The starting design was a 126-residue nanobody directed at the KHA domain of AKT5, a probable potassium channel from Arabidopsis thaliana.

Target sequence: VGGVYPARVTISGEASSSGKVVKLPDSLEELIEIGEKKLGFVATKILSREGAEIDDIRIIRDGDFLLLLKVS

Starting nanobody: QVQLVESGGGLVQAGGSLRLSCAASGRTEIIRAMGWYRQAPGKQRELVAAIYLFGRINYGDFVKGRFTISRGNAKNTVYLQMNSLSVEDTAVYYCAASTRPIPPSKAGYFGDDAYWGQGTQVTVSS

Predicted complex (target, then binder):
């Protein structure tokens, strides 16, 4: 799914935060689980820094900033 | 707190069709997956179909294209269209909901903290 080396991404609950760098897992569901461990909540949406919804792991690239949000 | 209510079960002749519905209520914004399981007398509960947070769908091997899971516009309702029914499909069908994301490596397992409906009987006569 990724290239020769696993992609690394930054995840955060806030667009203004520096976030935490993690290895990109094989599914968005695993990314949400990593986010729970790293950020303390279970997100239901993943957005780009610009606010576009991400629902396909194949469009995520090395170095992306991913905003994990809890819908309330 | 999530409550699940199934409907649409009943008696049907072999070769026939049924459509099951499951409506979720309560704190539905915490739902991360929904699906259908079934249990026949003397058998273990088994996955029929599941639909996950980002739209991935999984079917039990026995489905073989005969059943289709879908989700309503508000994402609080799931449906199971069952076609080409046979007597082996006779079982109690349960709606289930997970509040945890379910990665592909754990497909078919909603965990011990899943919510379950009361079940709806499907009986297929020959």
């Amino acid at each position: 799914v990724g290239g020769v080396y696993p992609a690394r991404v930054t995840i955060s609950g806030e667009a203004s935060s520096s976030g935490k760098v993690v290895k990109l897992p094989d599914s968005l569901e695993e990314l949400i689980e990593i986010g729970e461990k790293k950020l303390g909540f279970v997100a239901t949406k993943i957005l780009s820094r610009e606010g576009a919804e991400i629902d396909d792991i194949r469009i995520i690239r090395d170095g992306d900033f991913l905003l994990l949000l809890k819908v309330s | 707190q999530v409550q699940l209510v199934e409907s649409g079960g009943g008696l049907v002749q072999a070769g026939g069709s049924l459509r099951l519905s499951c409506a979720a209520s309560g704190r539905t914004e915490i739902i991360r997956a929904m699906g259908w399981y079934r249990q026949a007398p003397g058998k273990q509960r088994e996955l029929v179909a599941a639909i996950y947070l980002f739209g991935r769908i999984n079917y039990g091997d026995f489905v073989k294209g005969r059943f289709t899971i879908s989700r309503g516009n508000a994402k609080n309702t799931v449906y199971l269209q069952m076609n080409s029914l046979s007597v082996e499909d006779t079982a109690v069908y349960y709606c289930a909901a997970s509040t945890r994301p379910i990665p592909p490596s754990k497909a078919g397992y909603f965990g011990d903290d899943a919510y379950w409906g009361q079940g709806t009987q499907v009986t297929v006569s020959s």

Residues are numbered sequentially along each chain, not by an antibody scheme. All structures and binding outcomes here were computed, and none was checked by experiment.

All three binding loops reached the target. In CDR1, Arg32 lay against target Val42 and Thr44. In CDR2, Leu53 also met Thr44, Phe54 nestled among target Leu28, Glu29, Ile32, Ile46 and Asp55, and Arg56 formed a salt bridge with target Glu29. In CDR3, Pro101, Pro103 and Pro104 covered the largely helical stretch from target Ser27 to Glu33. Each trial modified the best design so far, called the template.

## Trial 1: Y52K and L53Y

In CDR2, Tyr52 grazed target Glu29 and Leu53 rested on target Thr44. Scoring of Y52K with L53Y placed the variant far below the template in predicted binding. No reliable pose emerged, so contacts could not explain the loss.

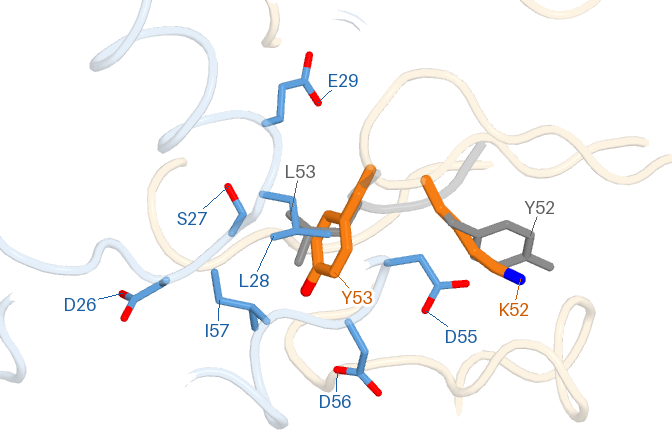
Y52K and L53Y near target Leu28, Glu29 and Asp55, with the old binder overlaid on the new pose; old side chains are gray, new ones orange and target residues blue. Dashes in these pictures mark polar contacts in a single prediction; the description keeps to bonds found in a majority of the models.

## Trial 2: L53S and P104D

L53S shortened the side chain on target Thr44, while P104D replaced the proline against target Ser27. The computed verdict was a large loss. The nanobody could not be placed with confidence. Lost nonpolar packing or a new carboxylate near an acidic helix might have been responsible.

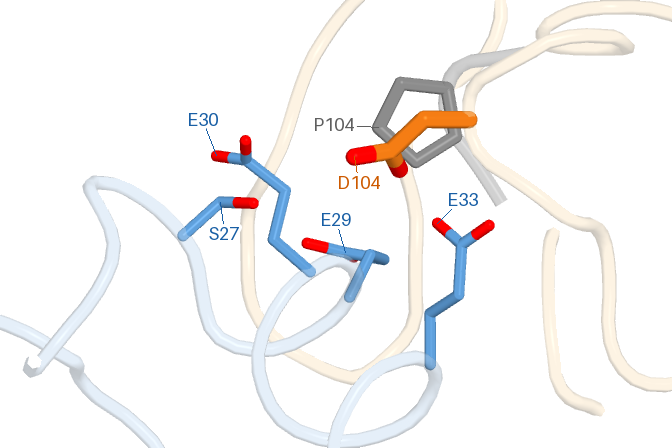
P104D near target Ser27, Glu29, Glu30 and Glu33, with the old binder overlaid on the new pose.

## Trial 3: E29S and L53R

The nanobody's own Glu29 brushed target Thr44 and Val71, and its Leu53 leaned on Thr44. Together, E29S and L53R appeared to leave predicted binding about the same, and the template was retained. The pose changed, however, and neither new residue kept a steady target contact. Similar outcomes can conceal different geometries.

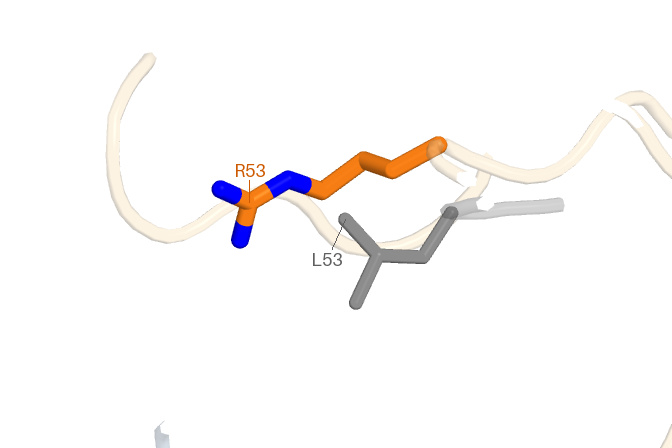
L53R with the old binder overlaid on the new pose and no target residue near enough to draw.

## Trial 4: E29V and R32M

In CDR1, Glu29 only skimmed the target, whereas Arg32 hydrogen-bonded to the backbone of target Val42 and packed against Val42 and Thr44. Scoring E29V with R32M suggested better predicted binding, and this variant became the template.

Val29 made no lasting contact. Met32 lay against target Ile32 and Val42, and the nanobody's Ile30 gained contact with target Thr44. Flexible, nonpolar methionine plausibly suited those hydrophobic neighbors well enough to offset the lost hydrogen bond, although the two substitutions were not separated.

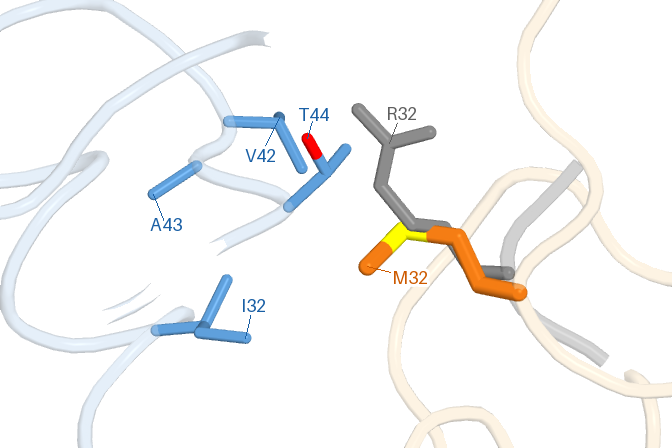
R32M beside target Ile32, Val42, Ala43 and Thr44.

## Trial 5: L53A and P101W

L53A trimmed the leucine on target Thr44, and P101W replaced a proline lying against target Glu29 and Ile32. The effect on modelled binding, judged against the template, was a large reduction. There was no dependable pose. Alanine may have left a gap, or tryptophan may have been too bulky for the proline's place.

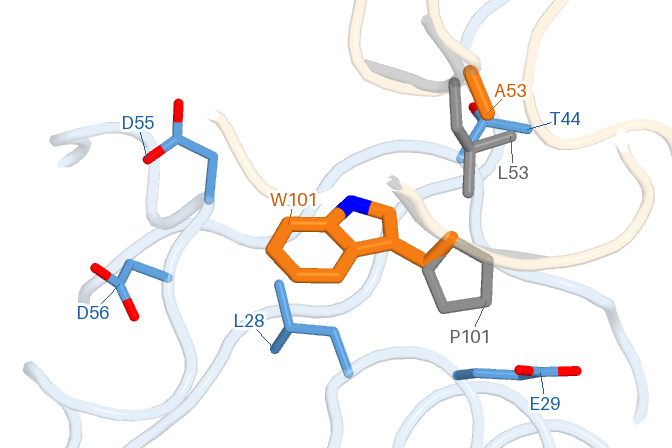
L53A and P101W with target Leu28, Glu29, Thr44 and Asp55, the old binder overlaid on the new pose.

## Trial 6: L53R and R100T

In the template, Leu53 touched target Thr44 and Arg100 of CDR3 formed a salt bridge with target Glu36. Scoring of L53R with R100T put predicted binding far below that of the template. The pose was uncertain. Because Arg53 had been tolerated in trial 3, removal of the salt bridge seemed the likelier cause, though the backgrounds differed.

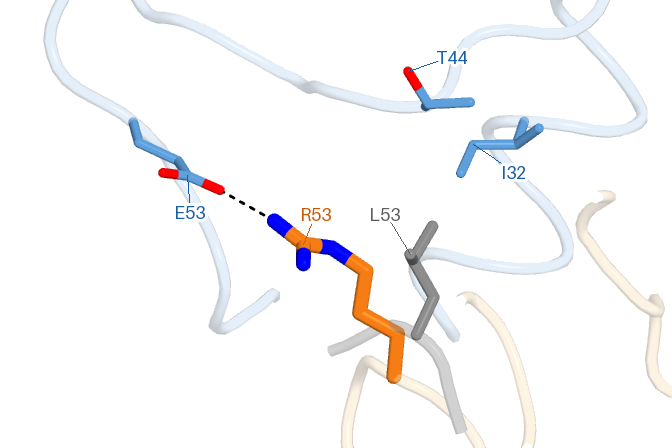
L53R with target Ile32, Thr44 and Glu53.

## Trial 7: Y52K and P101Y

Y52K altered a marginal contact with target Glu29, and P101Y altered the proline on target Glu29 and Ile32. The predicted verdict was a heavy loss, with no convincing placement. A large aromatic residue at 101 may again have fitted poorly, but Y52K had also been part of an earlier loss.

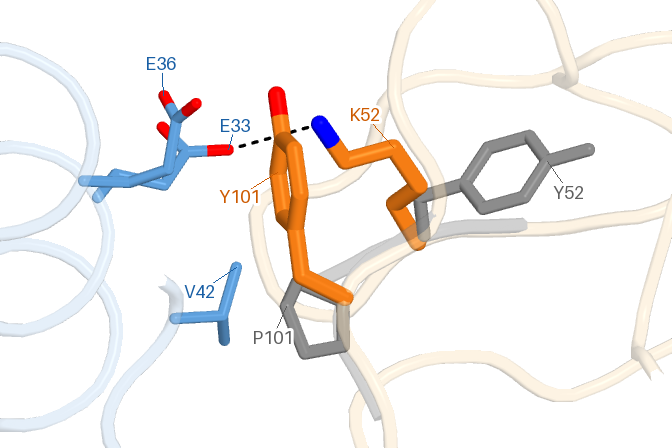
Y52K and P101Y with target Glu33, Glu36 and Val42, the old binder overlaid on the new pose.

## Trial 8: R100T and P104D

Within CDR3, Arg100 paired with target Glu36 and Pro104 sat against target Ser27. R100T with P104D appeared to impair modelled binding severely. No trustworthy contacts could be read. Both substitutions made the loop more negative, which probably suited the glutamate-rich target helix poorly.

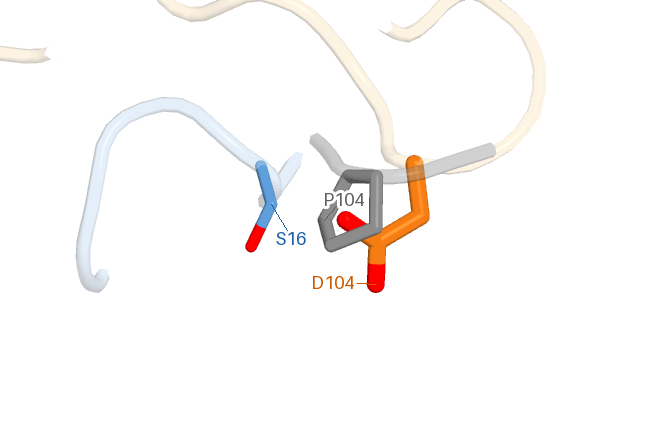
P104D near target Ser16, with the old binder overlaid on the new pose.

## Trial 9: L53R and I102V

The nanobody's Leu53 rested on target Thr44, while its Ile102 just reached target Glu29. Scoring L53R with I102V suggested stronger predicted binding, and both were carried into the template.

Arg53 kept the packing against Thr44 and added hydrogen bonds to the backbones of target Thr44 and Val71. Val102 remained peripheral. The nanobody's Met32 moved from target Ile32 and Val42 to Thr44, and Pro101 gained contact with target Glu33. Arginine can pack with its stem while its tip donates hydrogen bonds, which may explain the gain. Trials 3 and 6 showed, however, that L53R did not bring an improvement in every combination.

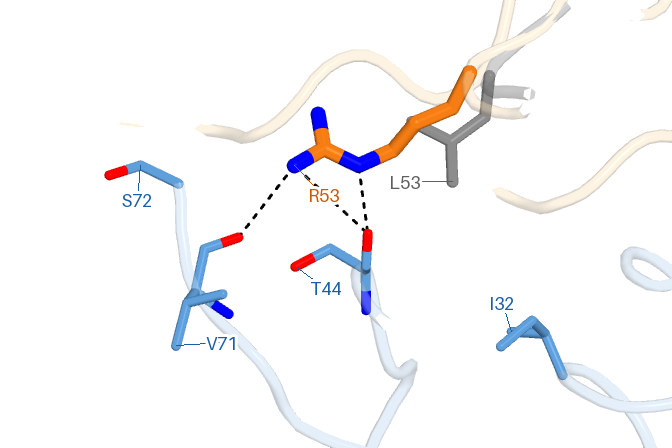
L53R beside target Ile32, Thr44, Val71 and Ser72.

## Trial 10: F54N and P103N

The template's Phe54 sat among target Leu28, Ile32 and Ile46, and its Pro103 lay along target Glu29, Glu30 and Glu33. The effect of F54N with P103N on computed binding was a steep reduction. The model found no reliable arrangement. Small, polar asparagine could probably replace neither the hydrophobic surface of the phenyl ring nor the rigidity of proline.

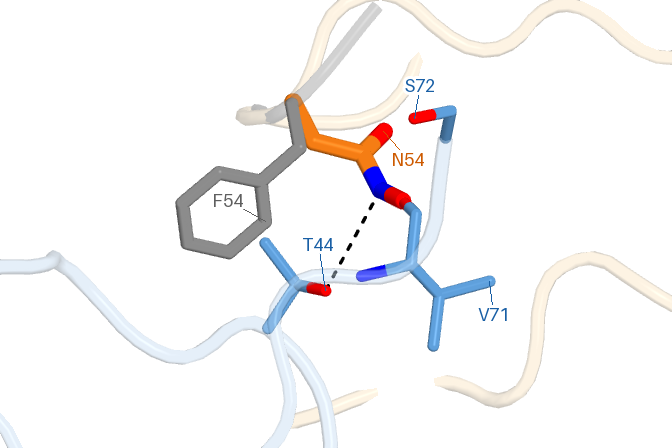
F54N with target Thr44, Val71 and Ser72, the old binder overlaid on the new pose.

## Trial 11: M32H and F54E

M32H changed a residue touching target Thr44, and F54E changed the ring on target Leu28, Ile32 and Ile46. Scoring placed the pair well below the template, a large predicted loss with no secure pose. Burying a charge against three hydrophobic side chains would be costly, although histidine may also have contributed.

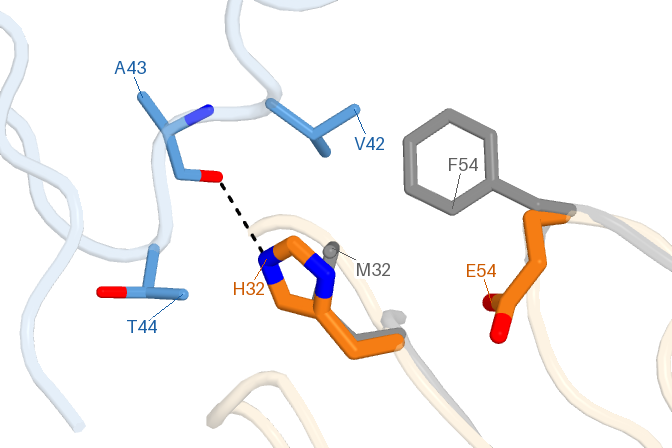
M32H and F54E with target Val42, Ala43 and Thr44, the old binder overlaid on the new pose.

## Trial 12: M32R and R100G

M32R restored the original arginine where methionine met target Thr44, while R100G removed the partner of target Glu36. The computed verdict was a major loss, and the pose was unresolved. Since the starting design had accommodated Arg32, suspicion fell more on the missing salt bridge or the flexibility of glycine.

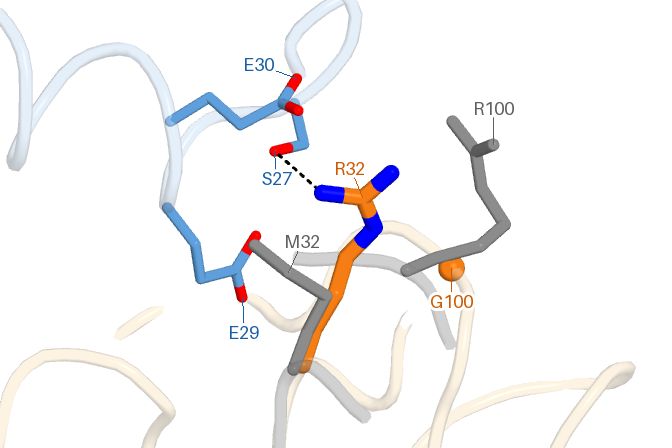
M32R and R100G with target Ser27, Glu29 and Glu30, the old binder overlaid on the new pose.

## Trial 13: I30S and M32R

In CDR1, Ile30 contacted target Thr44 and Ser72, and Met32 shared Thr44. I30S with M32R appeared to weaken predicted binding greatly. No dependable complex was obtained. Making both side chains polar may have undone the packing around Thr44.

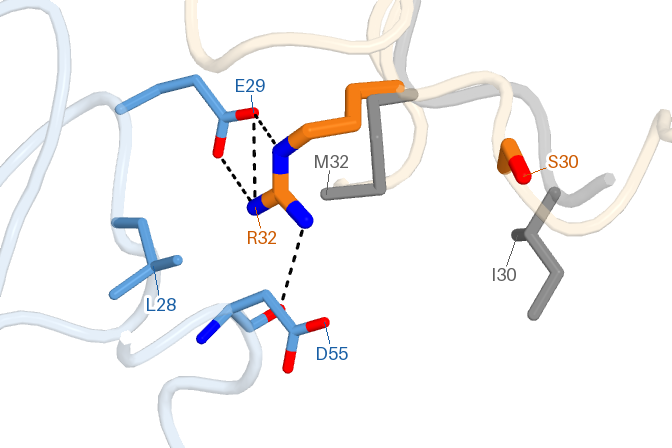
I30S and M32R with target Leu28, Glu29 and Asp55, the old binder overlaid on the new pose.

## Trial 14: I30W and R100H

I30W enlarged the residue against target Thr44 and Ser72, and R100H replaced the arginine paired with target Glu36. Scoring suggested much poorer binding in the model, which left the pose in doubt. Tryptophan may have crowded its site, while histidine, shorter and mostly uncharged, was unlikely to preserve the salt bridge.

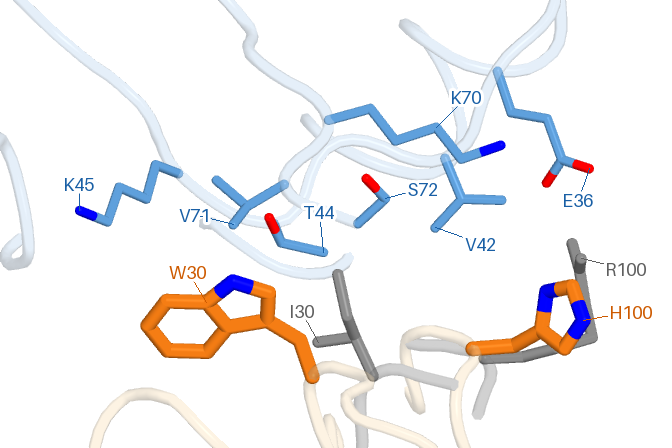
I30W and R100H with target Glu36, Val42, Thr44, Val71 and Ser72.

## Trial 15: F54Y and R100E

F54Y added a hydroxyl to the ring on target Leu28, Ile32 and Ile46, and R100E reversed the charge facing target Glu36. The effect on predicted binding, relative to the template, was a sharp reduction. No placement was convincing. Repulsion from Glu36 was a plausible cause, which left the role of the hydroxyl open.

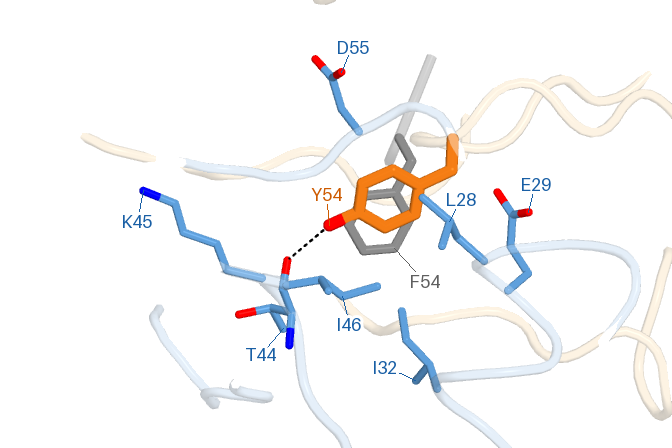
F54Y among target Leu28, Glu29, Ile32, Ile46 and Asp55.

## Trial 16: I30Q and F54D

The nanobody's Ile30 lay against target Thr44 and Ser72, and Phe54 covered the hydrophobic patch around target Ile32. Scoring of I30Q with F54D ranked the variant far beneath the template in expected binding. Its contacts were too uncertain to interpret, but exchanging two nonpolar side chains for polar ones probably sacrificed packing.

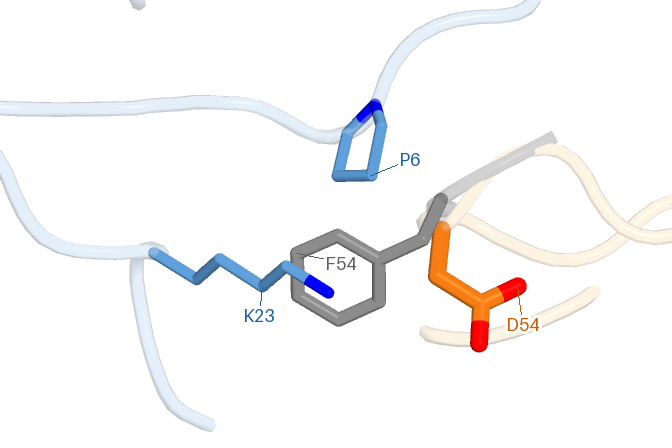
F54D with target Pro6 and Lys23, the old binder overlaid on the new pose.

## Trial 17: F54Y and R56H

F54Y again modified the ring on the target's hydrophobic patch, while R56H replaced the arginine bridging to target Glu29. The predicted verdict was a large loss, without a reliable pose. Both trials containing Tyr54 had also removed a salt-bridging arginine, so neither established that tyrosine itself was harmful.

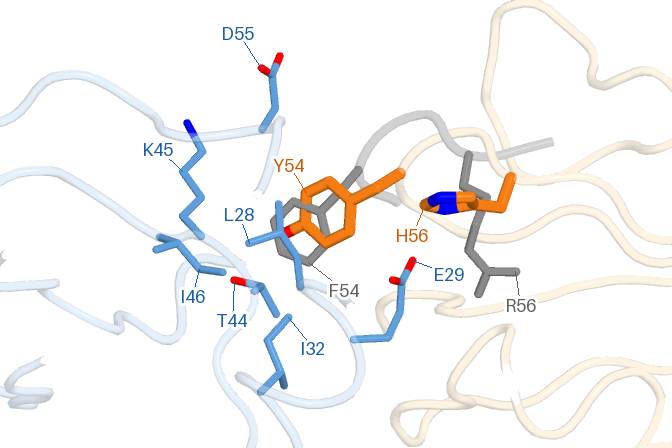
F54Y and R56H with target Leu28, Glu29, Ile32, Ile46 and Asp55.

## Trial 18: V102I and K106R

In CDR3, Val102 lightly touched target Glu29, and Lys106 had no persistent target contact. V102I with K106R appeared to improve predicted binding, and the variant became the template.

Arg106 formed a salt bridge with target Glu33, the restored Ile102 stayed peripheral, and Phe54 lost its contact with target Ile46. The broad guanidinium group of arginine may have engaged a carboxylate that lysine had not held, although K106R was not tested alone.

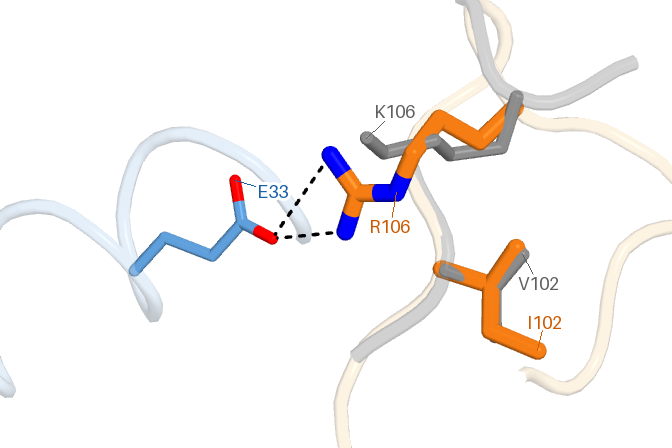
V102I and K106R with target Glu33.

## What the predictions favored

The design from trial 18 was the best overall: QVQLVESGGGLVQAGGSLRLSCAASGRTVIIMAMGWYRQAPGKQRELVAAIYRFGRINYGDFVKGRFTISRGNAKNTVYLQMNSLSVEDTAVYYCAASTRPIPPSRAGYFGDDAYWGQGTQVTVSS

It carried E29V, R32M, L53R and K106R, with position 102 back at isoleucine. Its predicted binding was far better than that of the starting design, and its interface was modelled with moderate confidence.

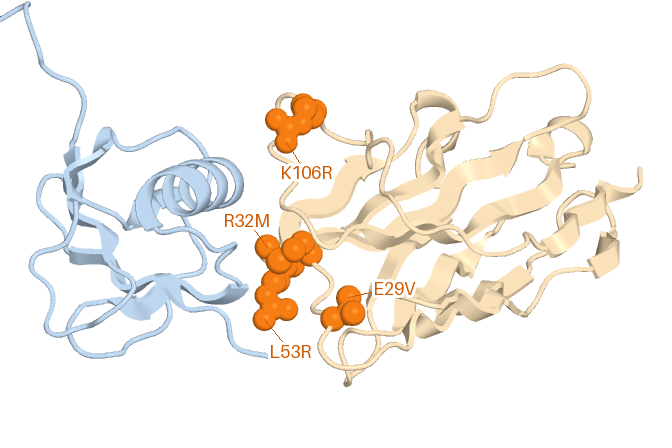
The whole final complex, with the target pale blue, the binder pale orange and side chains that differ from the start as orange spheres.

The predictions favored positive charge along the target's acidic helix, with the nanobody's Arg56, Arg106 and Arg100 paired to target Glu29, Glu33 and Glu36, respectively. Compact prolines at binder positions 101, 103 and 104 lay along that helix and the adjoining Ser27, while the hydrophobic ring of Phe54 met target Leu28, Ile32 and Asp55. Around target Thr44, the favored combination was nonpolar Ile30 and Met32 with an Arg53 able to reach the backbones of Thr44 and Val71. Binder positions 29 and 102 made little direct contact.

Because substitutions came in pairs, preferences at single positions remained inferences. With that caution, the predictions argued against removing the arginines at 56 and 100, adding negative charge to CDR3, replacing its contacting prolines, putting small polar or acidic residues at 54, or making position 30 polar or very bulky.